Client: My target is a MerR family transcriptional regulator from Alphaproteobacteria, possibly a single domain of it: MSARDISIGEAARQSGVKVPTIRFYEQIGLLPEPPRSKGNRRQYDERDLSRLAFIRHARELGFEVADIRELLTLTERPQSSCHEADSIAVRHLRETEERIAKLQSLRRELKRMVEECGHGKVCECRVIQVLADHNRCQGDAH

My starting design is an 88-residue minibinder: GLSPKQRAQVAALAAKTQLVQAGVITLDAFEVISDELAPDDVENEEIWELEKRLVGQRPPRSAVRAVRRVARRNGLLDDNDSGFDRFL

Modelled complex:
């Protein structure tokens, strides 16, 4: 950890996490508050950058802050954490699979509409009819 | 010292933190509005110290309204903003 004097601006640049977001993570305890230099400037190190990268990647996978906090806690106990981390990931995977199934159903509906238009005229096209009367599609909870 | 504008900006940033923690706005929305709310001098340590102190206090209603306004302007709220009412 030889680079302990990384500024917040440099940490943002290297991690891809914006400065206000780094400060947010410190305020909520996802990132420990770094020590200060003699010039009263925050000093981040490679462990801080690795933690920021971990948080960013978890968010890119769709994990919520509450789950990320728990995963970070588990990284501090590597021998005891496998089941807990696994259950968080399994739950997230199931939620993701549910969203995929809904999108696949939508894809099938759109494909069917497109095929119907491919054999008919625009005035008979289901896609055009649905888009032209968007308000009739609102409120259907199916 | 911080100007009155800078103090208002920091209060909004601190309120934003509490609103995310309470589930009123999402973390994705937080990042979008952080760009708009942030003061120009983001490396100013006085800003950080004030923000840290304010996060420990109930946010002023004006700060909560500022966050709601920016989030609404960016299309990040549904038509139901009752979650903000807990802070107003």
């Amino acid at each position: 950890m030889s680079a302990r004097d990384i500024s917040i601006g440099e940490a943002a640049r290297q991690s891809g996490v914006k400065v206000p977001t780094i400060r947010f993570y410190e305020q909520i305890g996802l990132l420990p508050e770094p020590p200060r230099s003699k010039g009263n400037r925050r000093q981040y190190d490679e462990r801080d950058l690795s933690r920021l990268a971990f948080i960013r990647h978890a968010r890119e996978l769709g994990f919520e802050v509450a789950d990320i906090r728990e995963l970070l806690t588990l990284t501090e106990r590597p021998q005891s954490s496998c089941h807990e981390a696994d259950s968080i990931a399994v739950r997230h995977l199931r939620e993701t699979e549910e969203r995929i199934a809904k999108l696949q159903s939508l894809r099938r509906e759109l494909k069917r509409m497109v095929e119907e238009c491919g054999h008919g005229k625009v005035c008979e096209c289901r896609v055009i009819q649905v888009l032209a009367d968007h308000n009739r599609c609102q409120g259907d909870a199916h | 010292g911080l100007s009155p504008k800078q103090r208002a900006q920091v209060a909004a940033l601190a309120a934003k933190t509490q609103l995310v923690q309470a589930g009123v706005i999402t973390l994705d929305a937080f990042e979008v509005i952080s760009d708009e709310l942030a003061p120009d001098d983001v490396e100013n340590e006085e800003i950080w110290e004030l923000e840290k102190r304010l996060v420990g206090q109930r946010p002023p209603r004006s700060a909560v309204r500022a966050v709601r306004r920016v989030a609404r302007r960016n299309g990040l709220l549904d038509d139901n903003d009752s979650g903000f009412d807990r802070f107003l």

How does it sit?

Consultant: The structures and binding outcomes here all come from computed models of the interface, not from measurements. Binder helices 1 and 2 gather around target F24, with helix 2 also reaching target K18, P20, T21 and R59. The following loop lies by target G9 and V19, and helix 3 runs past target R23, Q27 and R36.

Client: What does the substitution E45W do, in binder helix 3?

Consultant: It is predicted to boost binding, and it is kept. The glutamate forms salt bridges with target R36 and R42 and touches R41, whereas tryptophan rests against target N40. Binder E43 gains a hydrogen bond to target S7, though a few nearby contacts go. The new arrangement apparently outweighs the lost charge pairs.

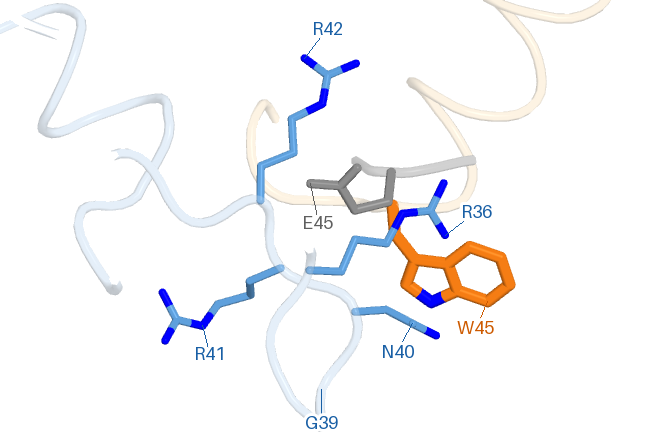
E45W near target R36, N40, R41 and R42, with the old side chain gray, the new one orange and target residues blue. Only one of the repeated predictions is pictured each time, with dashes for its possible hydrogen bonds; the text counts only contacts that most of the models share.

Client: Building on that, what about L77D, in a binder loop?

Consultant: Predicted binding is sharply reduced, so leucine stays. L77 has no lasting contact with the target, yet the aspartate variant cannot be placed reliably. The contacts don't explain this; perhaps the charge disturbs the binder's own fold.

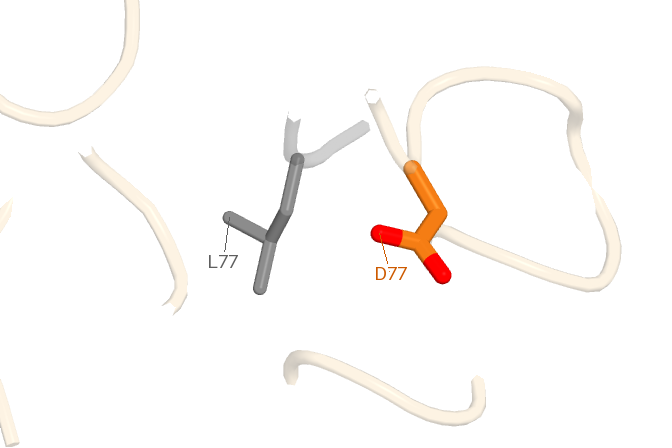
L77D, with no target residue close enough to draw.

Client: And D28N, in binder helix 2?

Consultant: It comes out behind in the prediction and is dropped. Aspartate's salt bridge to target R59 becomes a hydrogen bond from the neutral amide, and binder E31 loses a backbone hydrogen bond with target K18. The two side chains are similar in size, which suggests that the charge matters.

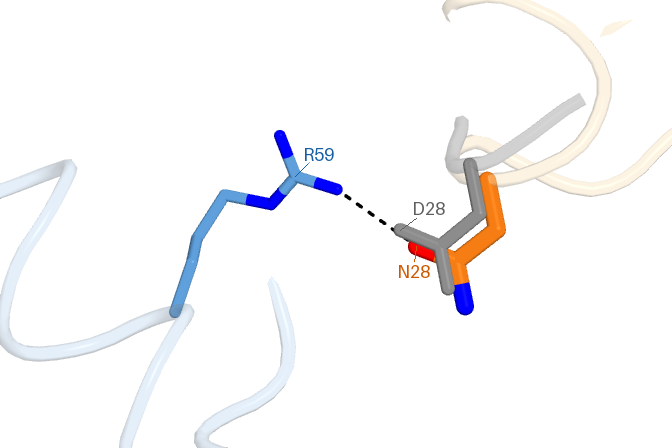
D28N beside target R59.

Client: How does E43D fare, in the loop before binder helix 3?

Consultant: It is predicted to diminish binding, so E43 remains. Glutamate hydrogen-bonds to target S7 and the backbone of G9, while aspartate only leans on target I8. The charge is the same, but a side chain one carbon shorter probably cannot reach those partners.

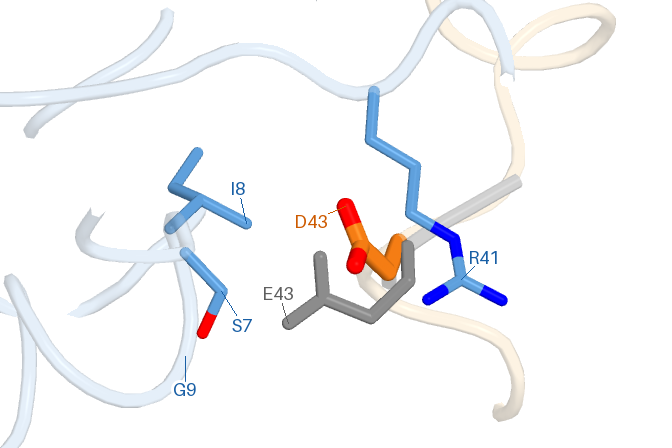
E43D with target S7, I8, G9 and R41.

Client: What happens with L27N, in binder helix 2?

Consultant: This step is predicted to destabilize the complex greatly and is discarded. Leucine lies against target F24 and R59; asparagine offers just a backbone hydrogen bond with R59. Binder F30 shifts its contacts, and binder D28 loses its salt bridge. Leucine's nonpolar bulk likely both covers the target's ring and helps position the arginine.

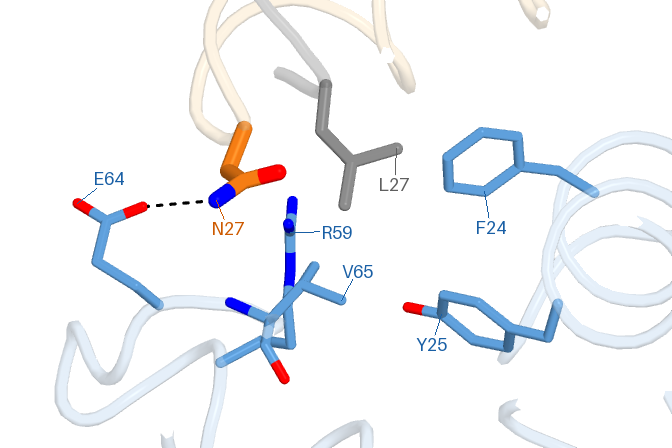
L27N among target F24, Y25, R59, E64 and V65.

Client: What about E51F, in binder helix 3?

Consultant: Predicted binding is improved, making this the best design so far. Glutamate's salt bridge to target R23 and hydrogen bond to Q27 give way to a ring lying against R23. Aromatic rings can pair well with arginine's flat charged group, but the gain may arise elsewhere. Binder L13 now meets target P20, and binder E49 no longer sits near the like charge of target E33. Against that, binder T17 and D35 lose polar contacts.

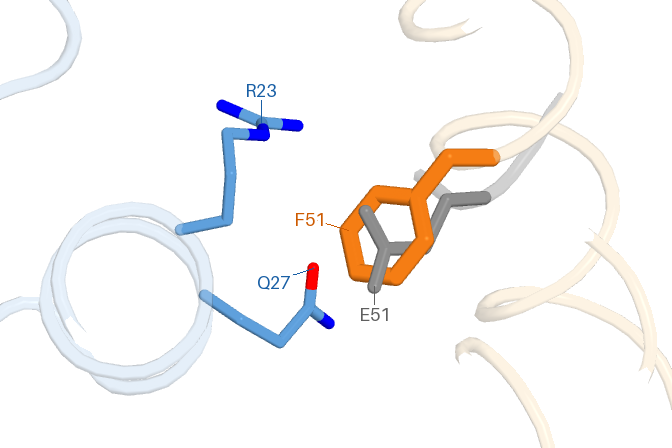
E51F beside target R23 and Q27.

Client: And K16Q, in binder helix 1?

Consultant: It comes out ahead in the prediction and joins E45W and E51F. Neither lysine nor glutamine steadily touches the target, so the effect is presumably indirect. Binder D35 regains its salt bridge to target K18, while binder E31 loses its backbone hydrogen bond there. Removing a positive charge may suit this arginine-rich target surface.

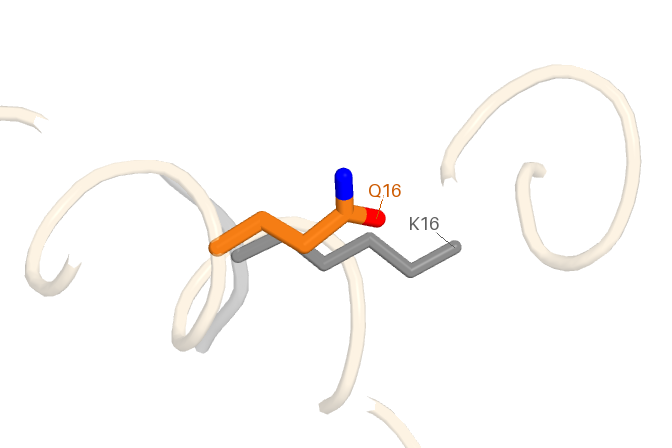
K16Q, with no target residue near enough to show.

Client: What does F30A do, in binder helix 2?

Consultant: It is predicted to diminish binding severely, so F30 stays. The ring sits against target P20 and F24, and with alanine no dependable binding arrangement emerges. A methyl group is probably far too small to cover that nonpolar patch.

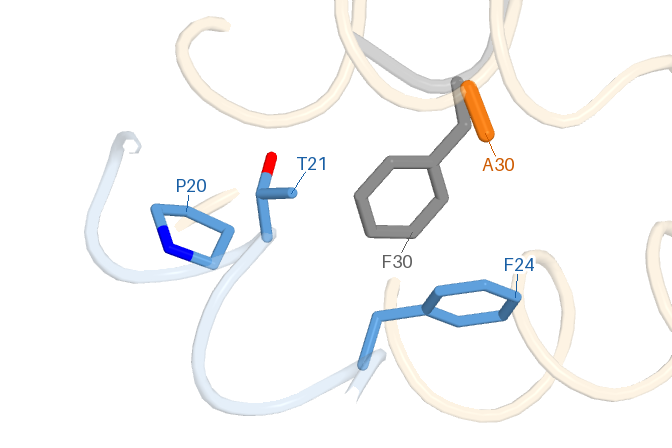
F30A with target P20, T21 and F24.

Client: How about Q21S, in binder helix 1?

Consultant: Predicted binding is essentially unchanged, and Q21 is retained. Glutamine rests on target I28, while serine only grazes I28 and F24. That contact seems to contribute little.

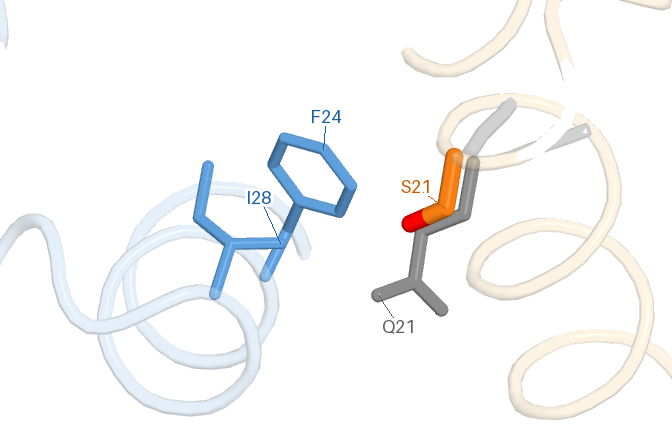
Q21S near target F24 and I28.

Client: What if the substitution is D28L, in binder helix 2?

Consultant: It falls far behind in the prediction and is set aside. Leucine cannot form the salt bridge to target R59, and the binder's placement becomes uncertain. Together with D28N, this suggests an order of preference: acidic, then neutral polar, then nonpolar.

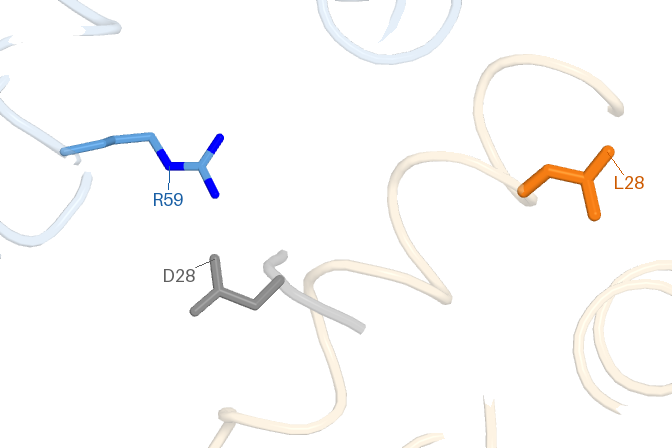
D28L laid onto the earlier design's pose, beside target R59.

Client: And F51M, in binder helix 3?

Consultant: Predicted binding is reduced, so phenylalanine stays. Its contact with target R23 disappears, methionine finds no steady partner, and binder T17 loses touch with target Q27. A flexible, uncharged chain seems less able to hold the arginine.

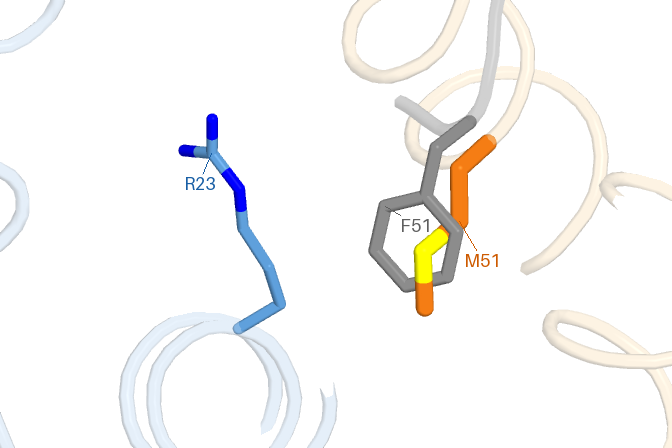
F51M beside target R23.

Client: What about V55I, further along that binder helix?

Consultant: It comes out about level in the prediction, and V55 is kept. Both side chains touch target Q27. The extra carbon brings no evident benefit, nor does an added contact between binder D35 and target K18.

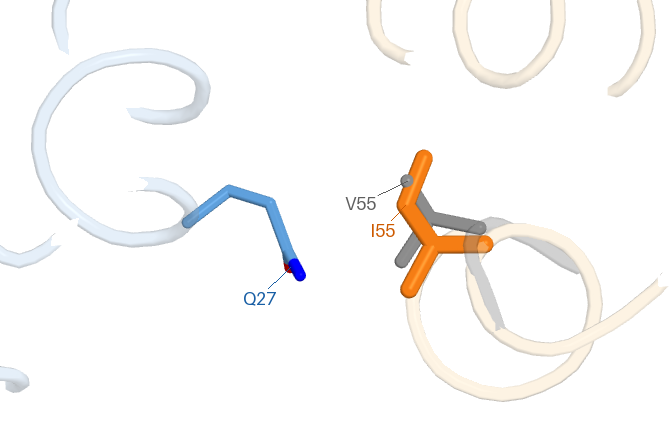
V55I next to target Q27.

Client: How does binder W45H compare?

Consultant: Predicted binding is much the same, so the best design so far keeps tryptophan. Histidine also lies against target N40, and binder E31 adds a contact with target T21. A smaller ring appears to be enough here.

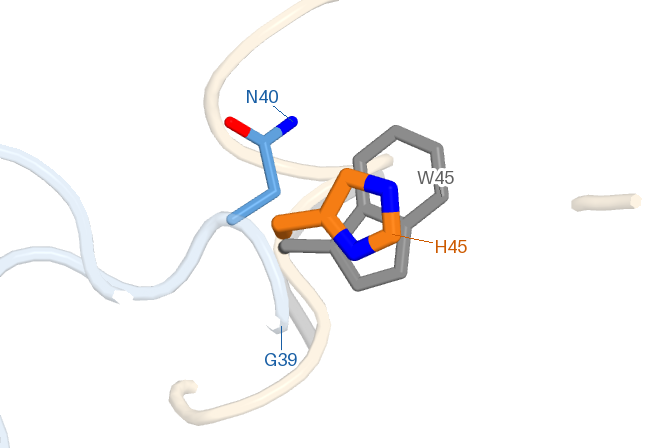
W45H with target G39 and N40.

Client: And F30M, in binder helix 2?

Consultant: This step is predicted to destabilize the complex and is not adopted. Methionine keeps the contact with target F24 but trades P20 for T21. It does less harm than alanine, suggesting that nonpolar bulk helps but the ring fits better.

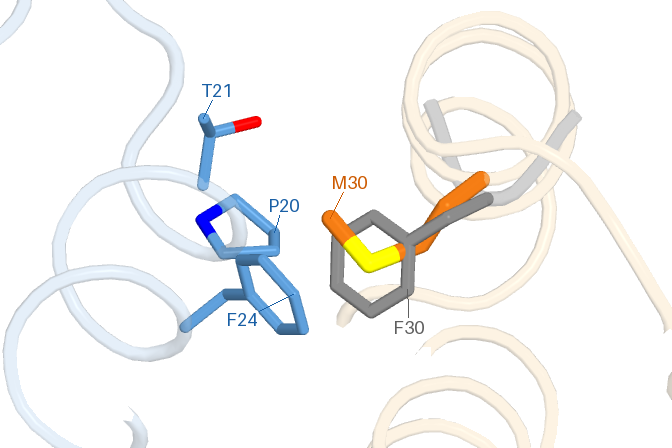
F30M among target P20, T21 and F24.

Client: What does V42E do, in the loop before binder helix 3?

Consultant: It is predicted to diminish binding, so valine remains. Glutamate preserves the contact with target V19, touches G9, and adds a salt bridge to R13 and a backbone hydrogen bond with R23. However, binder L13, W48 and F51 lose their contacts with target P20, V19 and R23, respectively. The new polar links apparently don't repay that lost packing.

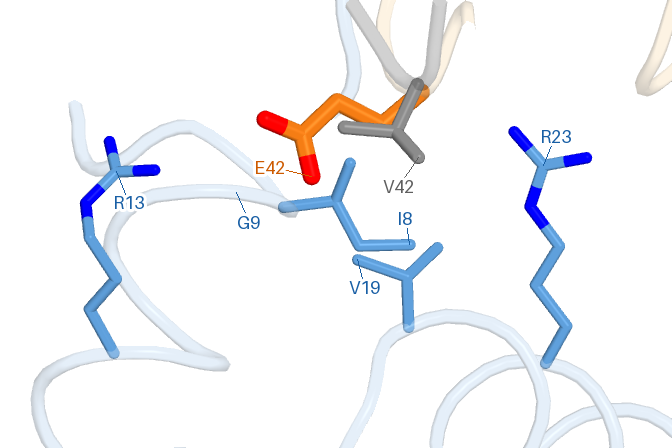
V42E with target G9, R13, V19 and R23.

Client: What about F51E, restoring the binder's original residue?

Consultant: Predicted binding is roughly unchanged, and F51 stays. Glutamate still touches target R23 and recovers the salt bridge there and the hydrogen bond to Q27. Target Q27 also gains a hydrogen bond from binder T17 but loses contact with binder V55. With K16Q present, the ring's earlier advantage is not evident, so either way of engaging the arginine seems workable.

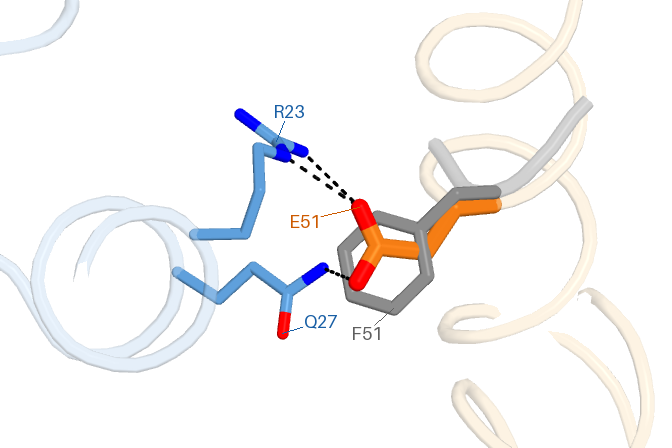
F51E beside target R23 and Q27.

Client: Which design is best overall?

Consultant: The one carrying K16Q, E45W and E51F. Its predicted binding is greatly improved over the start, and its interface is modelled with confidence: GLSPKQRAQVAALAAQTQLVQAGVITLDAFEVISDELAPDDVENWEIWELFKRLVGQRPPRSAVRAVRRVARRNGLLDDNDSGFDRFL

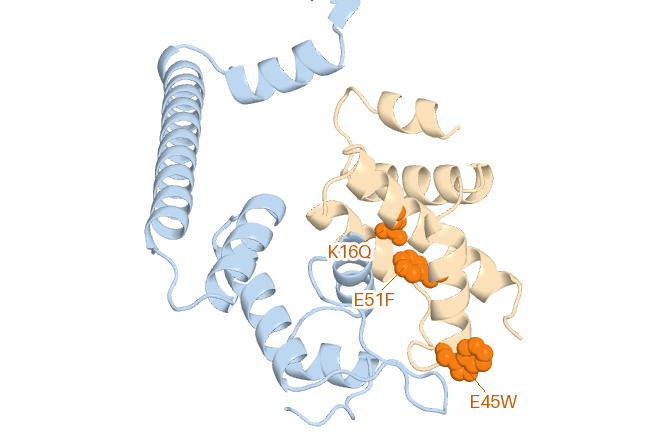
The whole final complex, with the target pale blue, the binder pale orange and side chains that differ from the start as orange spheres.

Client: So what does this target want from a binder?

Consultant: The predictions favor a nonpolar center flanked by acidic side chains. In binder helix 2, that means leucine at 27 against target F24 and R59, phenylalanine at 30 over target P20 and F24, and aspartate at 28 paired with R59. Binder E31 and D35 also pair with target R59 and K18, though no substitution tests them.

In the binder's loop, they favor compact valine at 42 and glutamate's reach at 43. In helix 3, tryptophan or histidine at 45 suits target N40, and phenylalanine or glutamate at 51 suits target R23. Binder positions 21 and 55 tolerate the modest changes tried.

They argue against shrinking binder F30, making L27 polar, neutralizing D28, shortening E43, placing methionine at 30 or 51, or adding a salt bridge at 42 at the expense of packing. Binder positions outside the interface count too, with glutamine favored over lysine at 16 and leucine strongly favored over aspartate at 77.